Reading a minibinder's interface with an MmcQ/YjbR family protein

The surface this binder covers is mostly helical. Acidic side chains lie beside a hydrophobic patch of methionine, leucine and alanine, while a second helix presents serine, asparagine, phenylalanine and arginine. The target is an MmcQ/YjbR family DNA-binding protein from Alphaproteobacteria, and its partner is a three-helix minibinder of 69 residues. Every structure and every effect on binding described here is computed, not measured.

Target sequence: MTPDELREIVLAFPGAEEGVSYGQPSFKVNGKFFTRLRREDQSVVLLDVSHDEREMLMEAEPATFHITPHYKDYPSVLARIGTLHPGSLRNFLDRRWRKIAPRKLVKARDAGA

Starting binder sequence: MKRFSKKEEEEAFEEVKELVFKRKNKFRKLVGEGTFSSAFNRLKELYKSDKPSRRADILLRFFLRVLRQ

Predicted structure:
Amino acid sequence: MTPDELREIVLAFPGAEEGVSYGQPSFKVNGKFFTRLRREDQSVVLLDVSHDEREMLMEAEPATFHITPHYKDYPSVLARIGTLHPGSLRNFLDRRWRKIAPRKLVKARDAGA
Amino acid sequence: MKRFSKKEEEEAFEEVKELVFKRKNKFRKLVGEGTFSSAFNRLKELYKSDKPSRRADILLRFFLRVLRQ
Repeated sequence: MTPDELREIVLAFPGAEEGVSYGQPSFKVNGKFFTRLRREDQSVVLLDVSHDEREMLMEAEPATFHITPHYKDYPSVLARIGTLHPGSLRNFLDRRWRKIAPRKLVKARDAGA
Repeated sequence: MKRFSKKEEEEAFEEVKELVFKRKNKFRKLVGEGTFSSAFNRLKELYKSDKPSRRADILLRFFLRVLRQ
């Protein structure tokens, strides 16, 4: 996917807001870090991914999923947007969104809006 | 950490195939359809080897943990 496609998917989440962090596109929900695009490797930052799941993802799709020393000790994985499946992105973001969004917003979405 | 023996890997892979047939939506909801397909195809590719690998163990254990729940 392209950076513009990434932005469209992220901003479709209720309460998602775009900003800038480290001179790069970043996104927040409820004032909390949601995700961002790293320009140096064109990778999206996916939080709330356990170390075991990261190891599985890097084995399953090594061209897509990777990690750097900065993120190694966090429950996270990096995913290159050029090969990341949009459906996978939505599922990882939904997991993070449900964790950080206001409870009322999560309940409204689950009720079908 | 204990690696699967060759017999244990065969039994684990057969269990994973059965569980995927019955419960594939659970894994797909976790990582998405494309990533699920990539992970399962990778597991099948690694299992065709006569020499089991640490990489196969990683995939087998994760599939079992998710699908047995």

At the start, the binder's first helix uses its backbone to hydrogen-bond with target Ser88, Asn91 and Arg95. Its second helix reaches target Ser88 and Glu59 to Glu61, and its third lies along the target from Asp52 to Glu59. Each mutant is made from, and compared with, the template, meaning the best design so far.

If alanine in place of binder Val31 were the only difference from the template, would binding remain the same?

Prediction: No, it would decrease. Val31, on the first helix, rests against target Phe92 and hydrogen-bonds through its backbone to target Ser88. The mutant cannot be placed reliably on the target. Alanine has the same backbone groups, so the likely cost is the loss of hydrophobic bulk beside the aromatic ring.

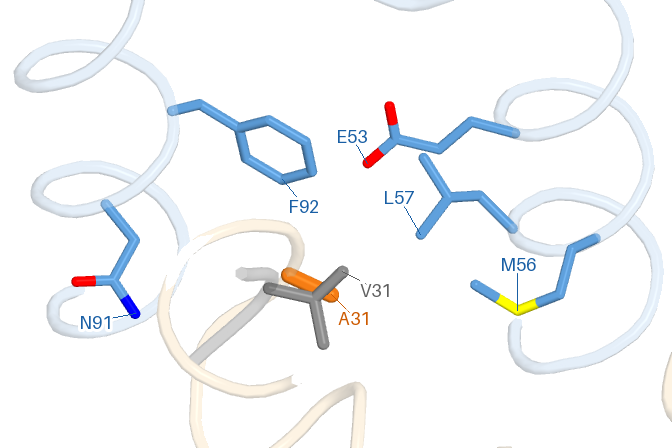
Alanine in place of Val31, with the old side chain gray, the new one orange, and target Glu53, Met56, Leu57, Asn91 and Phe92 blue. Here and below, any dashes link polar atoms that lie close in one sampled model; a bond that most other predictions lack is treated as absent in the text.

True or false: arginine in place of Thr35, with asparagine in place of Arg55, strengthens binding.

Prediction: False; binding gets weaker. In the template, Thr35 on the second helix hydrogen-bonds to target Ser88, and Arg55 on the third forms a salt bridge with target Glu59. No dependable complex emerges for the mutant. Arginine may be too long for the threonine's space, and asparagine has no charge to pair with glutamate, so either mutation could be responsible.

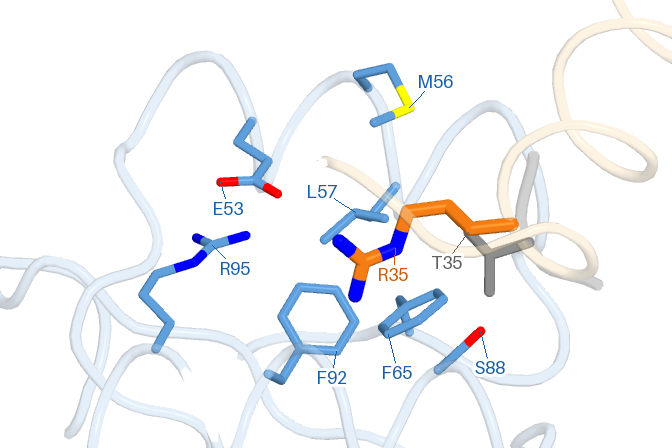
Arginine in place of Thr35, overlaid on the template's pose, with target residues including Phe65, Ser88 and Phe92.

What's the verdict on phenylalanine in place of Arg55, together with valine in place of Phe62?

Prediction: Unfavourable, with weaker binding. The pair removes the charge facing target Glu59 and shrinks the third-helix side chain that covers target Asp52, Glu53 and Met56. How this mutant would sit is uncertain, and the two effects cannot be separated.

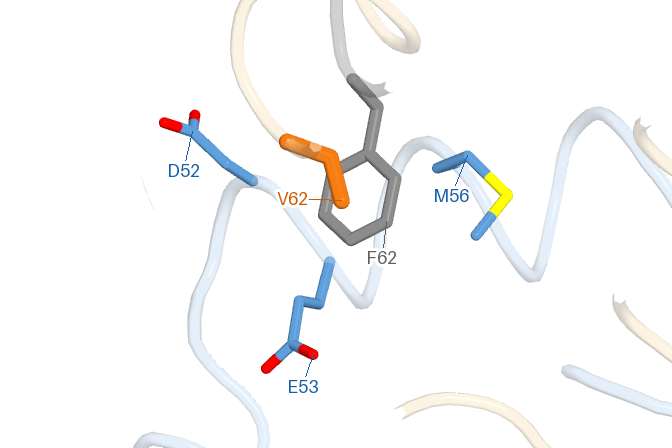
Valine in place of Phe62, beside target Asp52, Glu53 and Met56.

If glycine were put in place of Phe62, would binding suffer?

Prediction: Yes, binding would suffer. Here the ring lying across target Asp52, Glu53 and Met56 is removed with nothing else changed, and the binder finds no well-defined position. Glycine offers no side chain for packing and tends to loosen helices, and both effects may contribute.

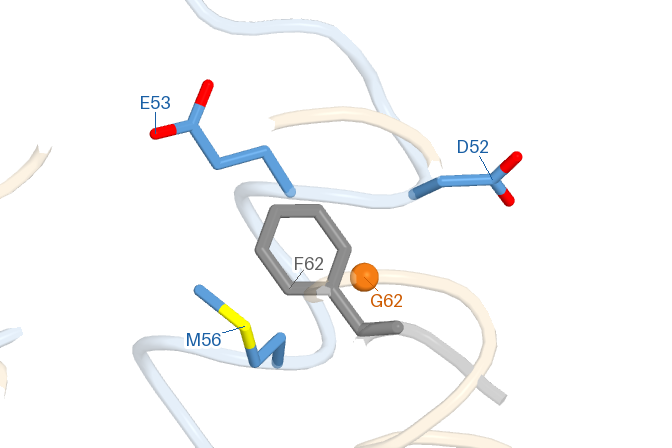
Glycine in place of Phe62, beside target Asp52, Glu53 and Met56.

Is alanine in place of Leu59 likely to be harmful to binding?

Prediction: Yes, likely harmful. Leu59, on the third helix, nestles against target Met56 and Glu59. The mutant's placement is too uncertain to show new contacts, but a methyl group probably cannot reach the methionine as leucine does.

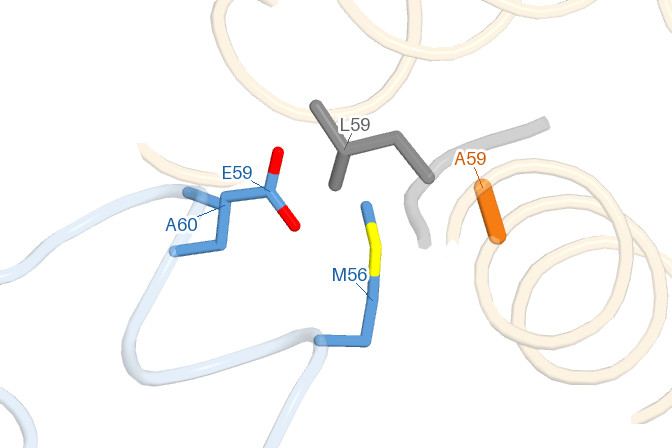
Alanine in place of Leu59, near target Met56, Glu59 and Ala60.

Verdict on arginine in place of Thr35, plus histidine in place of Ile58?

Prediction: Detrimental. In the template, Thr35 bonds to target Ser88, while Ile58 on the third helix leans on target Glu55. The mutant has no trustworthy binding geometry. Both mutants carrying Arg35 fare worse, which casts suspicion on it, but each includes another mutation that could explain the decline.

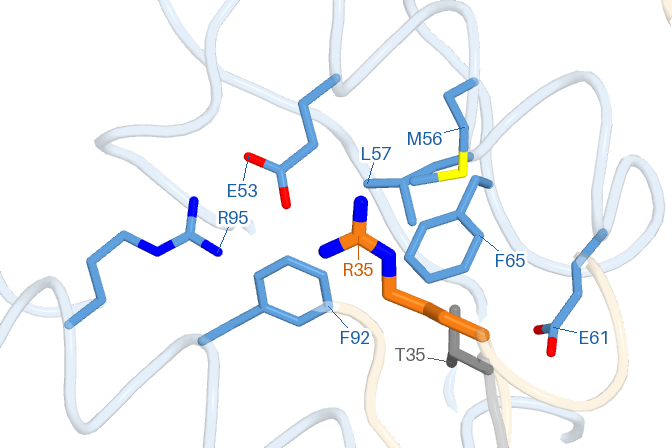
Arginine in place of Thr35, overlaid on the template's pose, with target residues including Leu57, Glu61 and Phe92.

If aspartate in place of Arg55 were the only difference from the template, would binding remain the same?

Prediction: No, it would decrease. Arg55 lies along target Glu59 and pairs with its charge. Aspartate would set one acid opposite another, so repulsion is a reasonable inference, although there is no reliable model of this complex. The starting design is still the template.

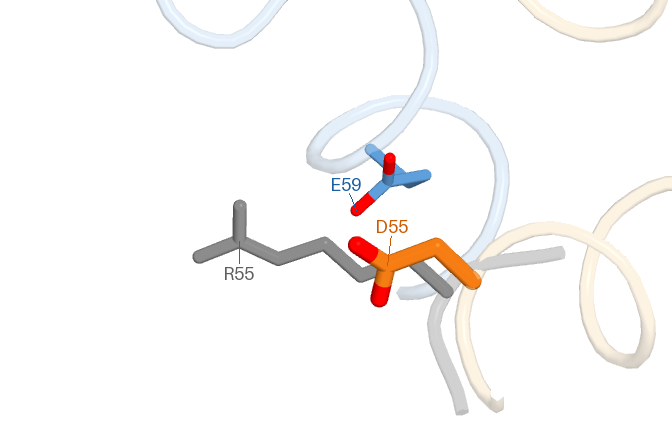
Aspartate in place of Arg55, with target Glu59.

True or false: valine in place of Arg28 strengthens binding.

Prediction: True, binding improves greatly, and this mutant becomes the template. Either residue, on the first helix, bonds to target Asn91 through its backbone. The differences appear elsewhere: binder Thr35 now touches and hydrogen-bonds to target Glu61, binder Ser38 gives up its bond to that glutamate, and binder Arg42 settles against target Glu59. A compact side chain at position 28 may let the helices seat better, an indirect effect.

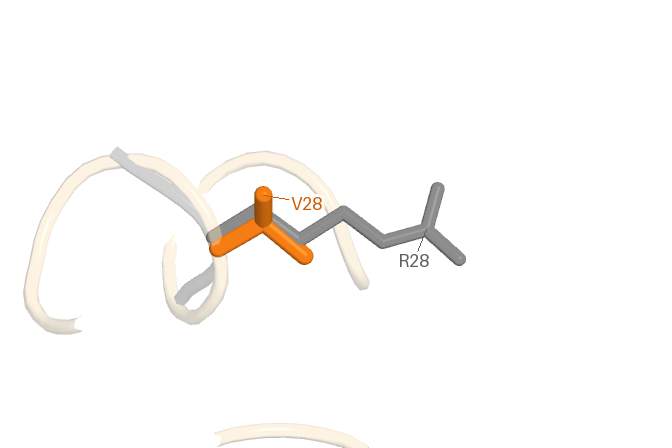
Valine in place of Arg28, with no target residue near enough to draw.

What's the verdict on leucine in place of Val28?

Prediction: Unfavourable, with much weaker binding. The backbone bond to target Asn91 survives, but neighbouring binder Lys29 loses its own, and binder Ser38 bonds to target Glu61 again. Hydrophobicity alone therefore seems not to explain valine's advantage. Its short, branched shape may fit where the longer leucine and arginine do not.

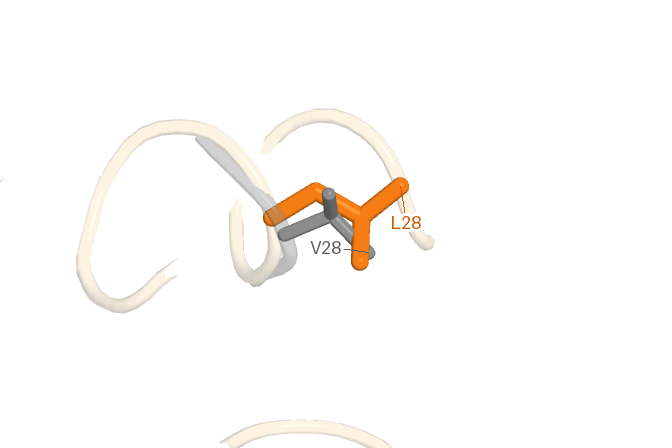
Leucine in place of Val28, with no target residue within drawing range.

If tyrosine were put in place of Phe62, would binding suffer?

Prediction: No, it would hold about steady. Tyrosine keeps a ring against target Glu53 and Met56 and adds a hydrogen bond to Glu53, while giving up the packing with target Asp52. The bond from binder Ser38 to target Glu61 returns here too, so that bond alone is no sign of trouble. The template keeps Phe62.

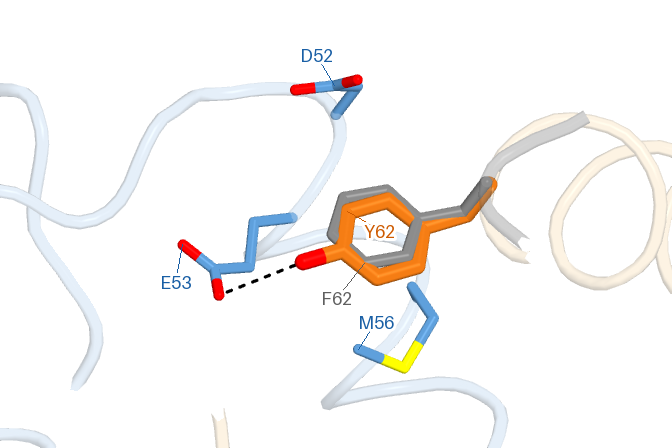
Tyrosine in place of Phe62, beside target Asp52, Glu53 and Met56.

Is methionine in place of Tyr47 likely to be harmful to binding?

Prediction: No, likely beneficial, and Met47 joins Val28 in the template. Neither side chain at this second-helix position makes lasting contact with the target, so the contacts do not explain the gain.

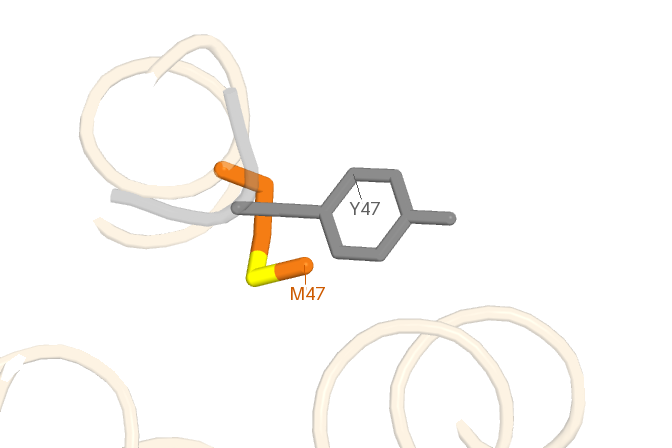
Methionine in place of Tyr47, with no target residue close enough to show.

Verdict on serine in place of Gly34?

Prediction: Strongly detrimental. Gly34, on the second helix, only grazes target His85, a loop residue, whereas serine presses against it. Binder Thr35 stops packing with target Glu61, binder Arg42 leaves target Ala60, and binder Ser38 regains its bond to Glu61. Even a small side chain here may wedge the helix out of position.

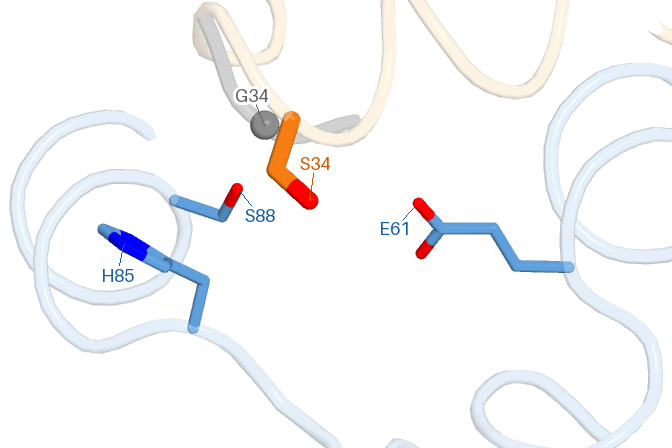
Serine in place of Gly34, near target Glu61, His85 and Ser88.

If threonine in place of Ser38 and alanine in place of Ile58 were the only differences from the template, would binding remain the same?

Prediction: No, it would decrease sharply. Threonine still touches target Glu61 and adds a hydrogen bond to target His85. Alanine loses isoleucine's contact with target Glu55 and merely brushes target Glu59. Packing also lapses between binder Thr35 and Glu61, and between binder Leu59 and Glu59. The new bond apparently cannot offset these losses, though neither mutation can be blamed alone.

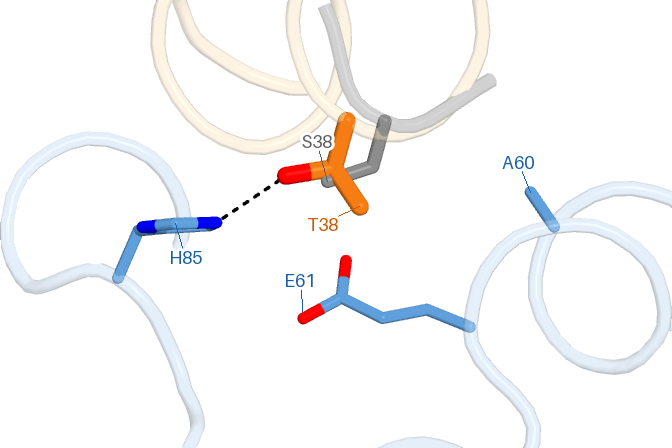
Threonine in place of Ser38, near target Ala60, Glu61 and His85.

True or false: arginine in place of Phe62 strengthens binding.

Prediction: False; binding gets much weaker. Arginine forms salt bridges with target Asp52 and Glu53 and still lies against Glu53 and Met56, which looks attractive on an acidic surface. Since tyrosine is tolerated and glycine is not, the likely need is a broad aromatic face over the methionine. Exposed salt bridges compete with water and often repay little.

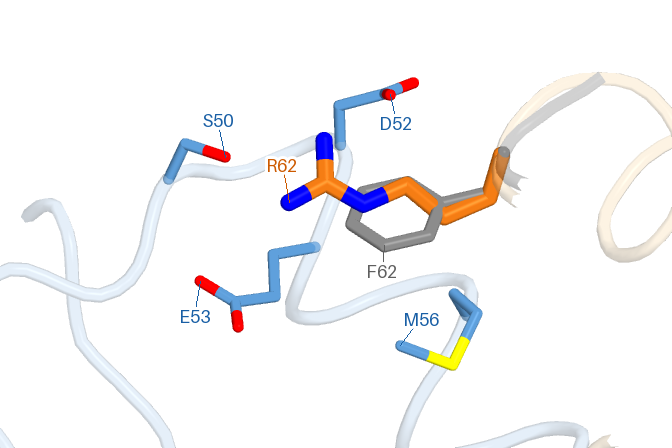
Arginine in place of Phe62, with target Ser50, Asp52, Glu53 and Met56.

What's the verdict on aspartate in place of Gly34, with phenylalanine in place of Leu59?

Prediction: Unfavourable, with far weaker binding. Aspartate meets target His85 more fully than glycine does, and phenylalanine extends leucine's contacts with target Met56 and Glu59 to Ala60. Yet binder Thr35 loses its packing with target Glu61, as does binder Phe62 with target Asp52. The pattern recalls Ser34 and suggests crowding, although the larger residue at 59 may share the responsibility.

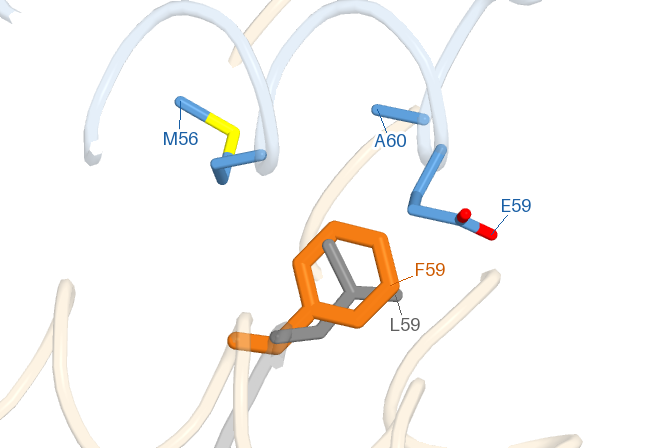
Phenylalanine in place of Leu59, near target Met56, Glu59 and Ala60.

With asparagine in place of Arg61 and lysine in place of Arg65, would binding suffer?

Prediction: No, binding would actually improve, and both mutations enter the template. On the binder's third helix, position 61 has no consistent target contact before or after, and Lys65 preserves arginine's salt bridge with target Asp52. The contacts reveal neither the reason for the gain nor which mutation supplies it.

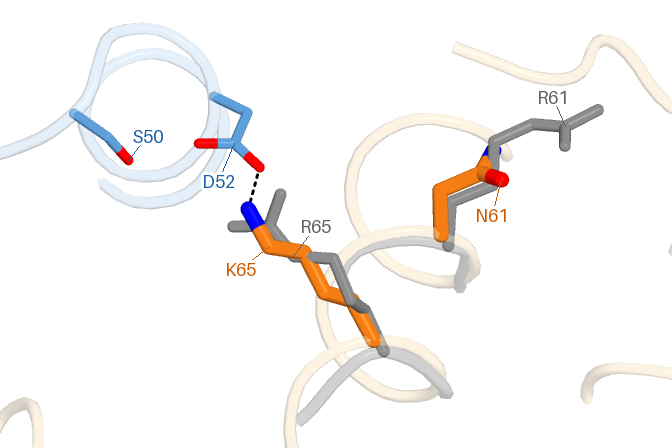
Lysine in place of Arg65 and asparagine in place of Arg61, with target Ser50 and Asp52.

Is leucine in place of Gly32, combined with asparagine in place of Phe62, likely to be harmful to binding?

Prediction: Yes, likely very harmful. Gly32 sits in the loop after the binder's first helix, just within reach of target Ser88 and Asn91, and Phe62 covers the patch around target Met56. The mutant settles into no convincing arrangement. Leucine may strain the turn and asparagine removes the ring, but their shares are unknown.

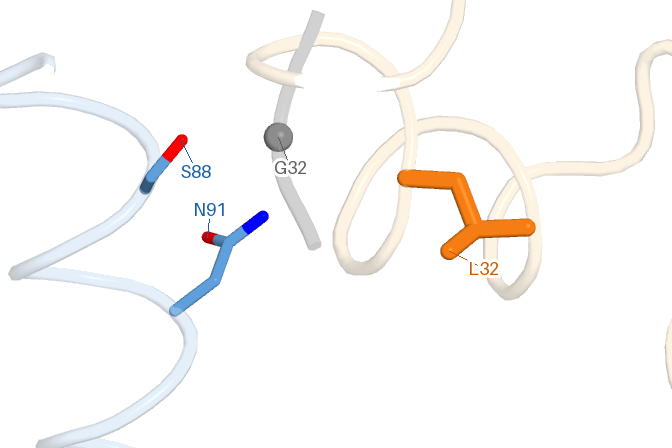
Leucine in place of Gly32, overlaid on the template's pose, with target Ser88 and Asn91.

Verdict on tyrosine in place of Val31, plus alanine in place of Ser38?

Prediction: Strongly detrimental. In this template, Val31 fits against target Leu57 and Phe92. Tyrosine keeps Phe92 and the backbone bond to target Ser88, but trades Leu57 for target Met56 and Glu53, hydrogen-bonding to the latter. Binder Leu30 loses both its contact with Glu53 and its backbone bond to target Arg95. Alanine, like serine, rests on target Glu61, though binder Thr35 no longer packs there. The bulky tyrosine may displace its neighbour, but the alanine cannot be cleared.

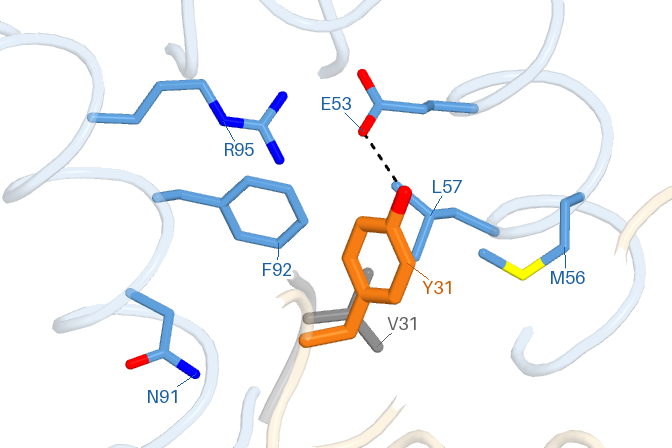
Tyrosine in place of Val31, among target Glu53, Met56, Leu57, Asn91, Phe92 and Arg95.

If tyrosine in place of Ser38 were the only difference from the template, would binding remain the same?

Prediction: No, it would decrease greatly. Tyrosine retains serine's contact with target Glu61 and reaches target His85, while binder Thr35 loses its packing against Glu61. The ring seems too large for this close approach between the second helix and the target's loops.

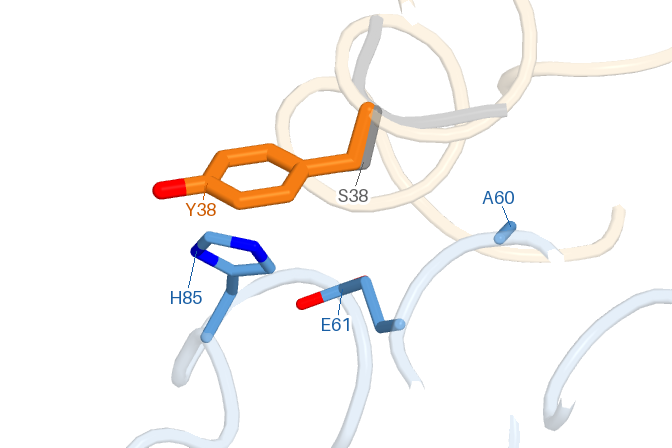
Tyrosine in place of Ser38, near target Ala60, Glu61 and His85.

The best design of the series carries valine in place of Arg28, methionine in place of Tyr47, asparagine in place of Arg61 and lysine in place of Arg65. Its interface is modelled with confidence, and its predicted binding ranks far above that of the start.

Final binder sequence: MKRFSKKEEEEAFEEVKELVFKRKNKFVKLVGEGTFSSAFNRLKELMKSDKPSRRADILLNFFLKVLRQ

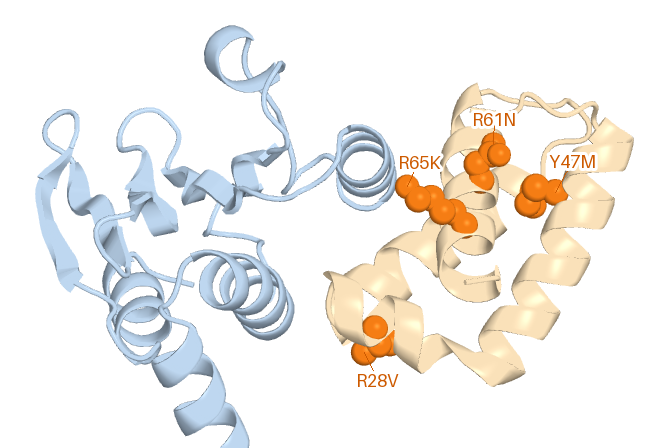
The whole final complex, with the target pale blue, the binder pale orange and the side chains that differ from the start as orange spheres.

Against this target, the predictions favour a hydrophobic centre. Binder Phe27, Ile58, Leu59 and Phe62 surround target Met56, while binder Val31 meets target Leu57 and Phe92. Position 62 does best with an aromatic ring, either phenylalanine or tyrosine, and positions 31 and 59 prefer their branched side chains to alanine. Around this centre, the best design sets positive charges against the target's acids: binder Arg42 and Arg55 with Glu59, binder Arg54 with Glu55, and binder Lys65 with Asp52.

The predictions also favour a close fit of the first two helices. The backbones of binder Val28, Leu30 and Val31 bond to target Asn91, Arg95 and Ser88 respectively, and binder Thr35 links target Glu61 and Ser88. Compact residues suit this region, with valine at 28, glycine at 34 and serine at 38. Met47 and the pairing of Asn61 with Lys65 are preferred for reasons the contacts leave open. The changes to avoid, by these predictions, are an acid facing target Glu59, added bulk toward target His85, and giving up the ring over target Met56, even in exchange for salt bridges.